# Side-chain changes in a minibinder against a Pseudoduganella protein

The target was the 3-hydroxyacyl-CoA dehydrogenase NAD binding domain-containing protein from Pseudoduganella.

Target sequence: MILLSLHSFTILFKEHPMTLQTSTNRPTPATPVFPPGGITRPFSRVGILGAGETGMHIARSLLDADIPVTVYEPERELLDAATASARTHFQNAVLDGELTASQRDRCVALLAGTINLHHLKDCDVIVDTLNASPEARDGVLRRLNELARTDAVLLTCTADGDASRTAPQMRFPENVLGMRWAAGAGAGQWELVPVKATSERALATATRLINSLA

Starting binder sequence: MEEAFKDFSEEEVEYIGELAYAKYKHDENDDEDSDDYENYFDYVRSLDDEQFEKFKKVMDVFLEYFEELENQ

Structure prediction before any mutation:
């Protein structure tokens, strides 16, 4: 029954066998035909290094703000557990009346998990919460230098937001700054910790990001 | 025939199928490079809640179909 109802998909399958595997067989982008008009959003995509408690807390806050998030975690089991926990979190929010079922499903649809840093190449901002050995972390930073957008902002949550060791390692130190949780402010809030090289543009971008976490 | 497709043109269903495939490839083979996943996020964000609910039904049909093909 369902397969017969896929008559349109069956035609696609016969005329374009596995064309869905590559974009080379897709006609010129006709994407604007489907969605409603213009999109004005502060971020296209935010990458998060590390699927630990801090990384996933930031991820959920961004998803609540309708911001796509890709979480990088090199250990598959940790990644899978974190993404399952995020789904449970959003389901509990529905049960508590904080989200509708549609809002939960949208948050889940905007969440991606990956063990492959390549999938962070198009992120506007990358938030580093990675809890790894210095050698593994340095390897991640070297890879980001090769793949990340030249204008991507890197926010370091490690070392209590002290980005002074990270910024010199990056091709564009002006796009690097720190981010830390300021617990002494009662309820607490995210605080930006720029380094000397941090540009005004990167600081403005990071400010927009922490405002999305509120 | 498929109830989820009733609100979409044949061209729209084909495009959603491409988005579904990009998501499926990423989720099943995220250790491989893929360039098409960005369009998925852009499309999801362009939808209001009613449109998203209809879209999700079509997406789920494609994702189930791809899983069935892999498990043969």
């Amino acid at each position: 029954m369902i397969l017969l109802s896929l008559h349109s998909f069956t035609i696609l399958f016969k005329e374009h066998p596995m064309t869905l595997q590559t974009s080379t067989n897709r006609p010129t982008p006709a994407t604007p035909v489907f969605p409603p008009g213009g999109i004005t959003r502060p971020f296209s995509r935010v990458g998060i290094l590390g699927a630990g408690e801090t990384g996933m807390h930031i991820a959920r806050s961004l998803l609540d703000a309708d911001i796509p998030v890709t979480v990088y975690e090199p250990e598959r089991e940790l990644l899978d557990a974190a993404t399952a926990s995020a789904r449970t979190h959003f389901q509990n929010a529905v049960l508590d009346g904080e989200l509708t079922a549609s809002q939960r499903d949208r948050c889940v649809a905007l969440l991606a998990g990956t063990i492959n840093l390549h999938h962070l190449k198009d992120c506007d901002v990358i938030v580093d919460t990675l809890n790894a050995s210095p050698e593994a972390r340095d390897g991640v930073l070297r890879r980001l230098n090769e793949l990340a957008r030249t204008d991507a902002v890197l926010l370091t949550c490690t070392a209590d937001g002290d980005a002074s060791r990270t910024a010199p390692q990056m091709r564009f130190p002006e796009n690097v700054l720190g981010m830390r949780w300021a617990a002494g402010a009662g309820a607490g809030q995210w605080e930006l910790v720029p380094v000397k090289a941090t540009s005004e543009r990167a600081l403005a971008t990071a400010t927009r990001l922490i405002n999305s976490l509120a | 025939m498929e109830e989820a497709f009733k609100d979409f043109s044949e061209e729209e269903v084909e495009y959603i199928g491409e988005l579904a495939y990009a998501k499926y490839k990423h989720d099943e083979n995220d250790d491989e490079d893929s360039d098409d996943y960005e369009n998925y996020f852009d499309y999801v964000r362009s939808l209001d809640d009613e449109q998203f609910e209809k879209f999700k039904k079509v997406m789920d049909v494609f994702l189930e179909y791809f899983e069935e093909l892999e498990n043969q």

None of these binders was made or assayed, and all structures and effects on binding are computed predictions.

## The binder's N terminus and its contacts near target R45 and S102

The first mutant changed M to Y at position 1, in the binder's N-terminal loop, where the methionine lay against target L4. The change was expected to hurt, so the starting design remained the running best. The tyrosine found no lasting partner, although binder D49 gained a contact with target S102. A flexible methionine may have fitted against the leucine more easily than a rigid ring could.

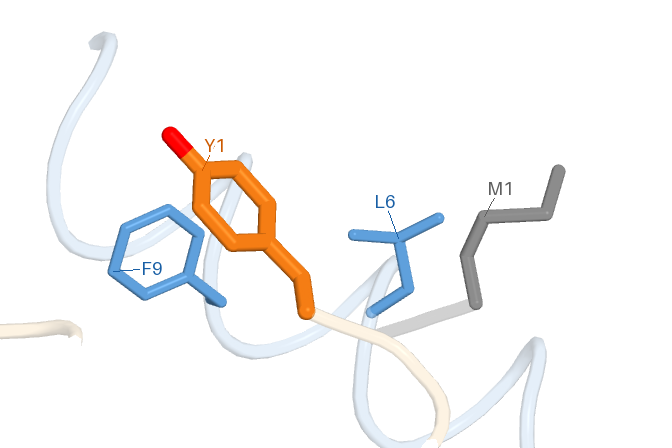
M to Y at position 1 near target L6 and F9, with the old binder laid onto the new pose, the old side chain gray, the new one orange and target residues blue. Only one of the repeated predictions is pictured each time, with dashes for its possible hydrogen bonds; some don't hold up in repeat predictions, and the text doesn't count them.

In the binder's second helix, F to Q at position 41 replaced a ring that rested on target R45, P68 and L110. This was expected to help, and the mutant became the running best. The glutamine still touched target L110 and formed hydrogen bonds to target R45 and the backbone of A109 and L110, while the binder shifted its placement. The amide probably satisfied polar backbone groups that a phenyl ring could only cover.

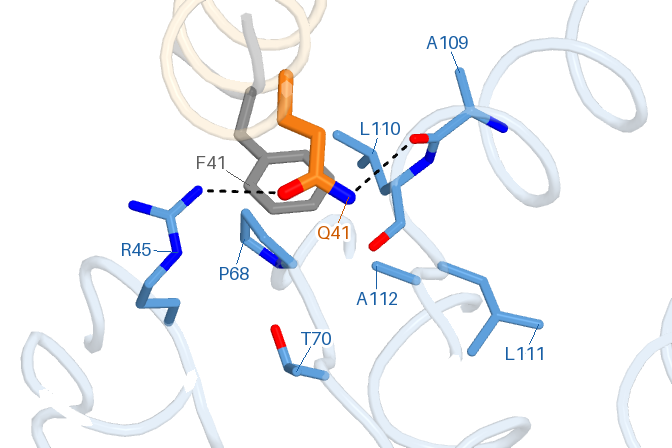
F to Q at position 41, among target R45, P68, A109 and L110.

With Q41 carried forward, E to I at position 53 altered a third-helix residue that touched and hydrogen-bonded to target S102. Little difference was predicted, and the change was not kept. Isoleucine preserved the contact without the hydrogen bond, suggesting that this bond contributed little.

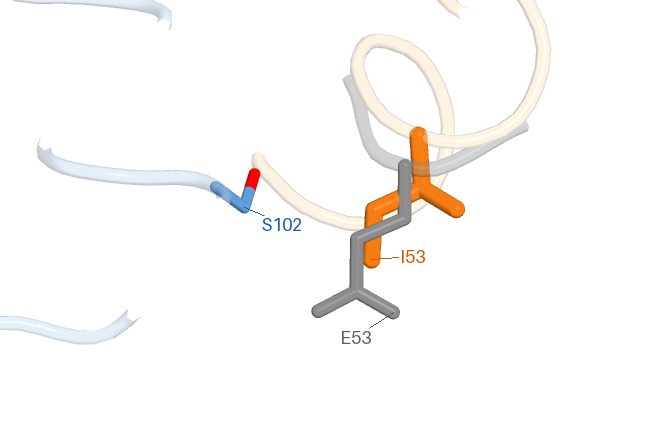
E to I at position 53, beside target S102.

Binder D42, in the second helix, formed a salt bridge with target R45. Changing D to Y at position 42 was expected to hurt. The tyrosine lay along the same arginine and hydrogen-bonded to it, and the binder moved on the target. These neutral contacts were apparently a poor substitute for a negative charge beside the guanidinium group.

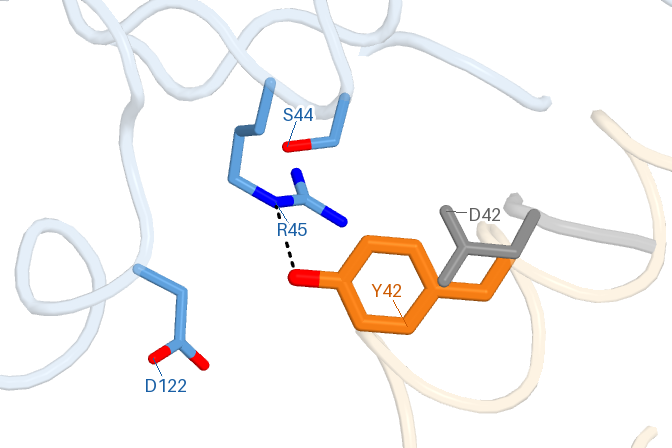
D to Y at position 42, with target S44, R45 and D122.

## The binder's first and second helices

The next mutant carried H to F at position 26, in the first helix, where the histidine only grazed target A112 and G113. The change was expected to help and joined Q41 in the running best. Phenylalanine settled against target A112 and H119, and nearby binder D30 gained hydrogen bonds to target T114 and the backbone of I115. The larger, nonpolar ring likely filled the space beside the target strand better and may have steadied the adjoining binder loop.

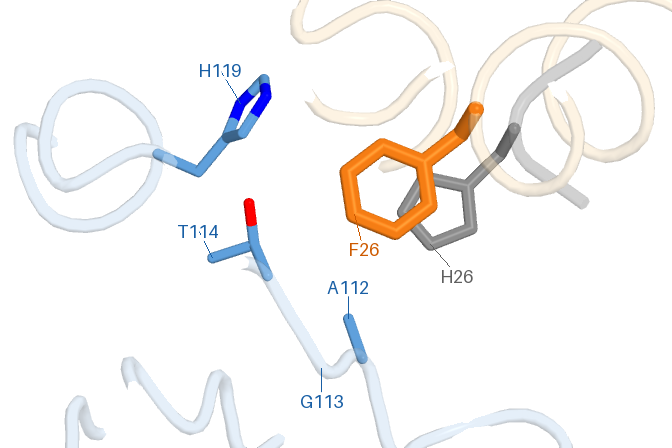
H to F at position 26, with target A112, G113, T114 and H119.

On that background, E to D at position 14 shortened a first-helix side chain that had no persistent contact with the target. Predicted binding stayed about level, and the glutamate was retained. The aspartate did form a salt bridge with target R26, but binder E11 lost its contact with target P29. The gain and loss may have cancelled, or the ion pair may have been worth little in competition with water.

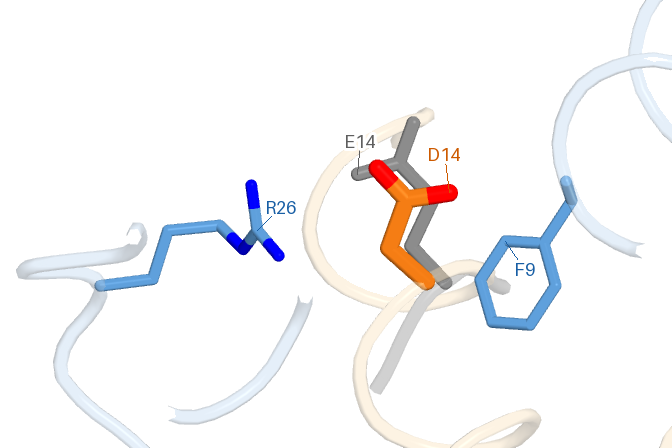
E to D at position 14, near target F9 and R26.

D to K at position 42 reversed the charge of the second-helix aspartate that paired with target R45. This mutant was expected to hurt binding severely. The lysine made no stable target contact, the binder shifted, and hydrogen bonds from binder D30 to target T114 and from binder D35 to target H119 were lost. Both replacements at position 42 thus pointed to a need for negative charge, with lysine probably faring worse because the arginine repelled it.

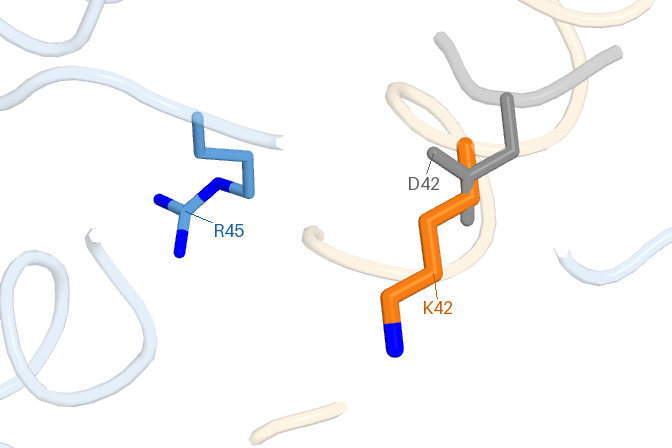
D to K at position 42, beside target R45.

Also in the second helix, binder Y37 hydrogen-bonded to target T70 and leaned on A112. A change of Y to T at position 37 was expected to hurt. Threonine only brushed target A112, and binder D30 and D35 lost hydrogen bonds to the target, despite some new contacts nearby. Although threonine also carries a hydroxyl, it was presumably too short to reach target T70 or fill the space left by the ring.

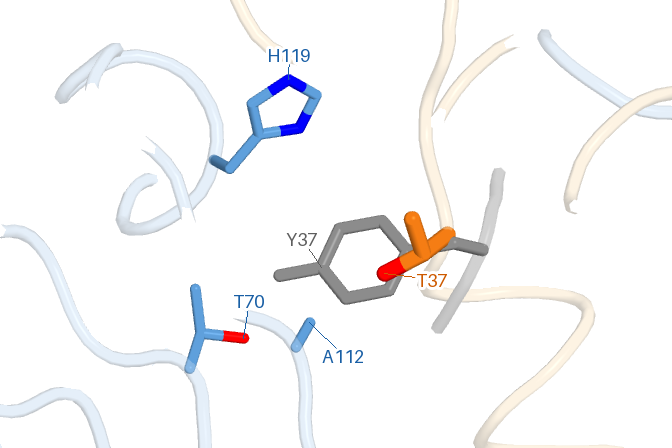
Y to T at position 37, with target T70, A112 and H119.

## Around the target's N-terminal segment

In the binder's third helix, Y to L at position 65 removed a side chain that touched and hydrogen-bonded to target T10. The change was expected neither to help nor to hurt, and it was set aside. The binder repositioned, with the leucine against target I2 and F9, while binder F66 lost contact with that phenylalanine. One modest set of contacts seemed to have been traded for another.

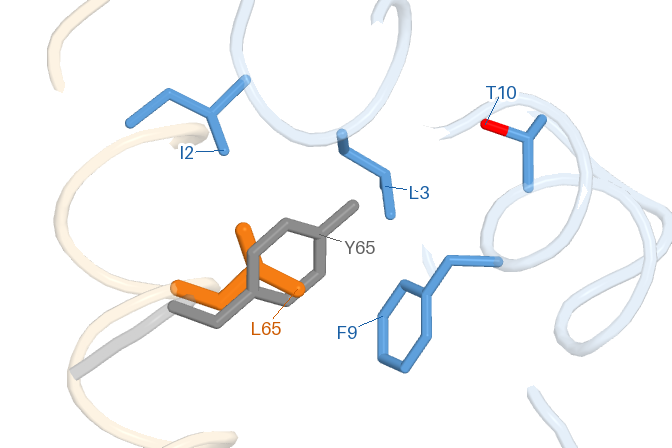
Y to L at position 65, among target I2, L3, F9 and T10.

One helical turn earlier, F to Y at position 62 added a hydroxyl to a ring that sat against target F9. The prediction was essentially unchanged, and the running best stood. Although the binder shifted, the tyrosine remained against target F9. The aromatic ring common to both residues was probably all that this contact used.

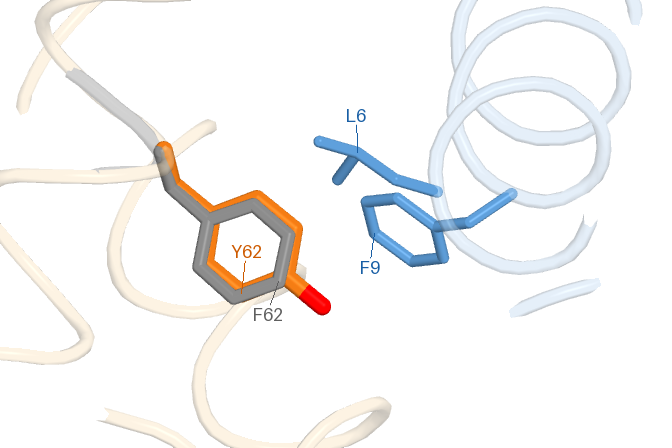
F to Y at position 62, near target L6 and F9.

Binder E18, in the first helix, touched target L20 and formed a salt bridge with target R26. No appreciable effect was expected from E to H at position 18, which was not adopted. The histidine gave up both interactions and merely skimmed target F9 and L12, while binder Y21 took up contact with target L20. As at position 14, pairing with target R26 appeared to matter little.

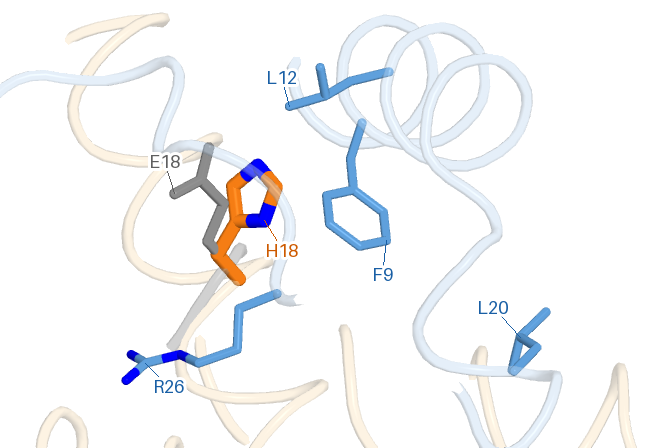
E to H at position 18, with target F9, L12, L20 and R26.

## Acidic positions near target R45 and R106

In the second helix, binder E38 lay against target R45 and D122, forming a salt bridge with the arginine while sitting close to the aspartate's like charge. E to L at position 38 was predicted to be neutral and was not retained. The leucine kept contact with target R45 in a shifted complex. Relief of the repulsion may have offset the loss of the attraction.

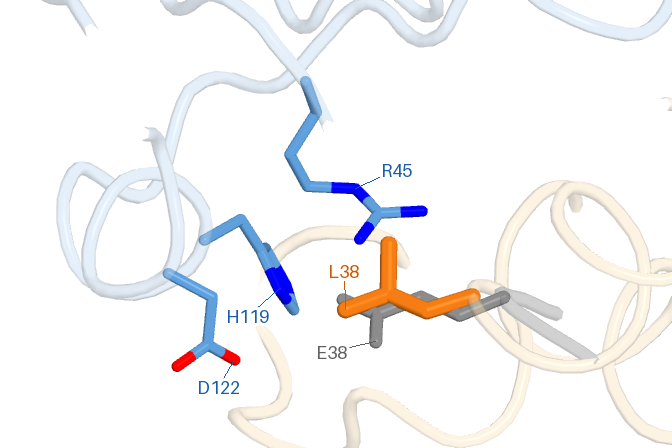
E to L at position 38, among target R45, H119 and D122.

E to V at position 38 put a smaller, branched side chain in place of the same glutamate between target R45 and D122. Binding was expected to stay much as it was, so the running best kept E38. Valine also touched target R45, supporting the inference that a compact nonpolar residue could serve as well as an acid between these opposite charges.

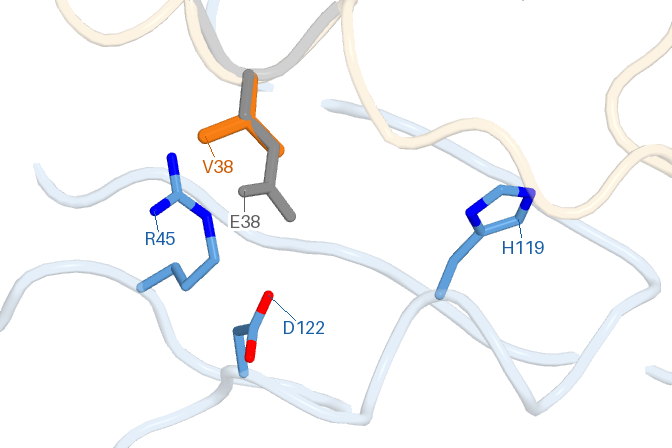
E to V at position 38, with target R45, H119 and D122.

In the loop between the second and third helices, D to I at position 48 replaced a residue that made only glancing contact with target R106. The modelled effect was negligible, and the change was dropped. Isoleucine engaged that arginine just as faintly, so the side chain's chemistry probably had little bearing on the interface.

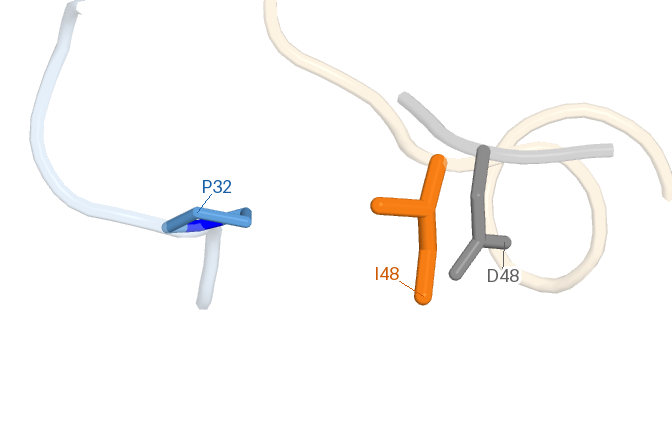
D to I at position 48, shown with target P32.

E to Y at position 38 introduced an aromatic ring where the glutamate met target R45 and D122. It was expected to hurt. The tyrosine touched target R45 and H119 and hydrogen-bonded to the histidine's side chain and backbone. However, binder D35 lost its hydrogen bond to target H119, and binder D30 lost one to target T114. Because leucine and valine had been tolerated, the missing salt bridge was an unlikely explanation. More plausibly, the long side chain competed with the binder's acidic loop for the histidine.

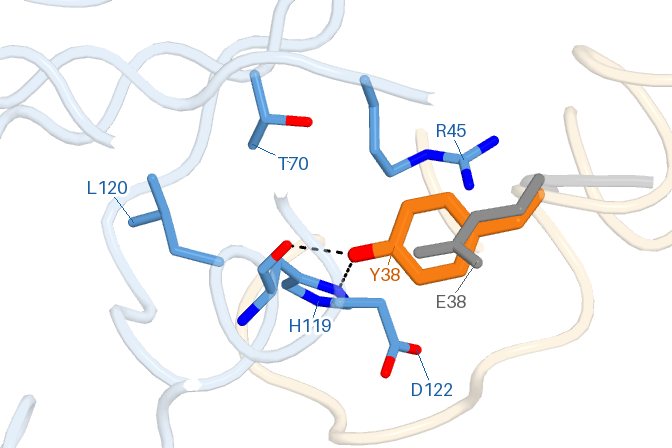
E to Y at position 38, among target R45, T70, H119 and D122.

## The ends of the binder's helices

Near the end of the third helix, binder F66 rested on target F9 and F13. F to Y at position 66 was expected to make no real difference and was not carried forward. The tyrosine held no consistent target contact, while the backbone of binder V44 and D48 gained hydrogen bonds to target R106. Either the aromatic contacts contributed little or those distant gains made up for them.

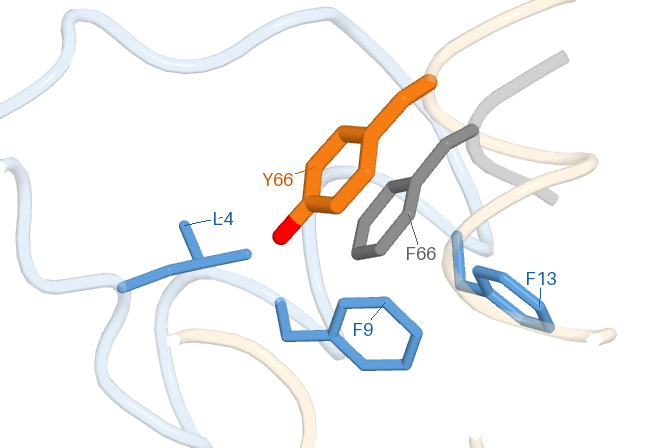
F to Y at position 66, near target L4, F9 and F13.

E to Q at position 10 removed a charge early in the first helix, from a residue with no regular target partner in the running best. Predicted binding was about the same, and the glutamate stayed. The binder's placement changed, but the glutamine likewise remained unengaged, consistent with a position outside the working interface.

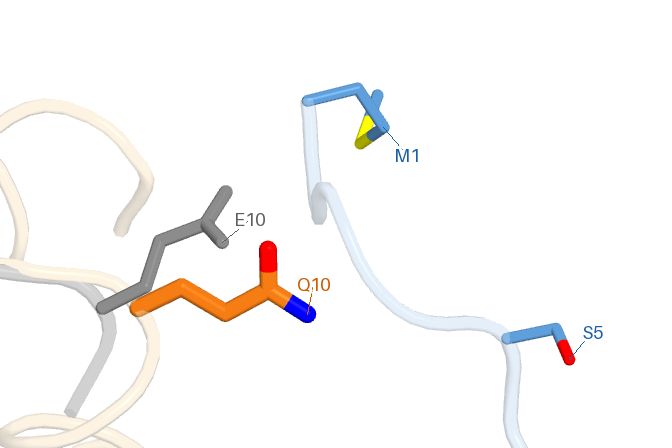
E to Q at position 10, shown with target M1 and S5.

At the start of the third helix, D to Q at position 49 replaced an aspartate that formed a salt bridge with target R106. The change was expected to hurt. The glutamine instead hydrogen-bonded to the side chain and backbone of target S102 and touched Q103. The binder shifted, losing the hydrogen bond between its D35 and target H119 and the salt bridge between its E38 and target R45. The ion pair with target R106 had probably positioned the binder in a way that neutral hydrogen bonds could not.

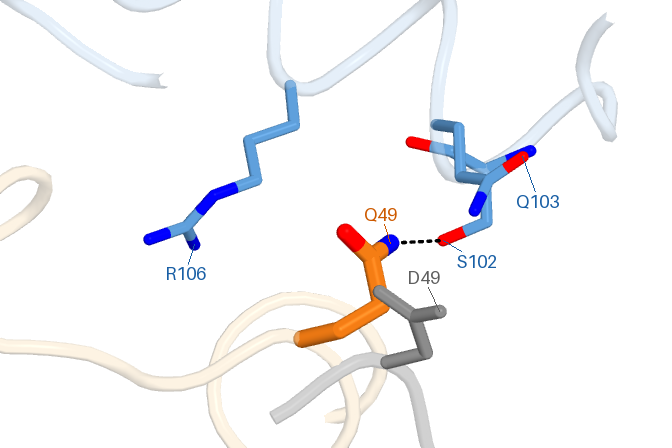
D to Q at position 49, with target S102, Q103 and R106.

## The interface as a whole

The best design overall combined F to Q at position 41 with H to F at position 26. Together, these changes were expected to help greatly relative to the starting binder.

Final binder sequence: MEEAFKDFSEEEVEYIGELAYAKYKFDENDDEDSDDYENYQDYVRSLDDEQFEKFKKVMDVFLEYFEELENQ

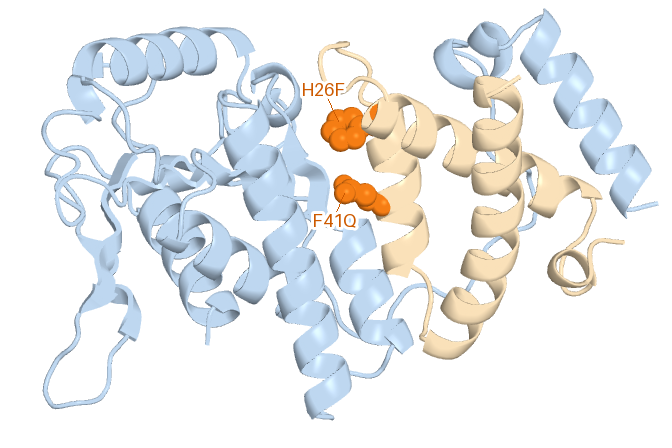
The final complex, with the target pale blue, the binder pale orange and the side chains that differ from the start as orange spheres.

The predictions favored a binder fitted closely to the target stretch from A109 to H119. At binder position 41, they preferred an amide able to hydrogen-bond to the backbone of target A109 and L110. At position 26, they preferred a nonpolar ring against target A112 and H119, and at position 37 a tyrosine long enough to reach target T70. The binder's acidic loop, from D30 to D35, supplied hydrogen bonds along the same stretch. It was never changed directly, but it lost some of those bonds in several of the poorer mutants, which argued for leaving it undisturbed.

Negative charge was favored at binder positions 42 and 49, opposite target R45 and R106 respectively. Position 38 accepted glutamate, leucine or valine. The single changes tried at positions 10, 14, 18, 48, 53, 62, 65 and 66 made little predicted difference, so these sites appeared more permissive.

The predictions weighed most heavily against a positive charge at position 42. They also disfavored neutral replacements for the aspartates at 42 and 49, a short side chain at 37, and tyrosine at 1 or 38. New hydrogen bonds were not enough to improve predicted binding when they came at the expense of either anchoring salt bridge or the acidic loop's contacts.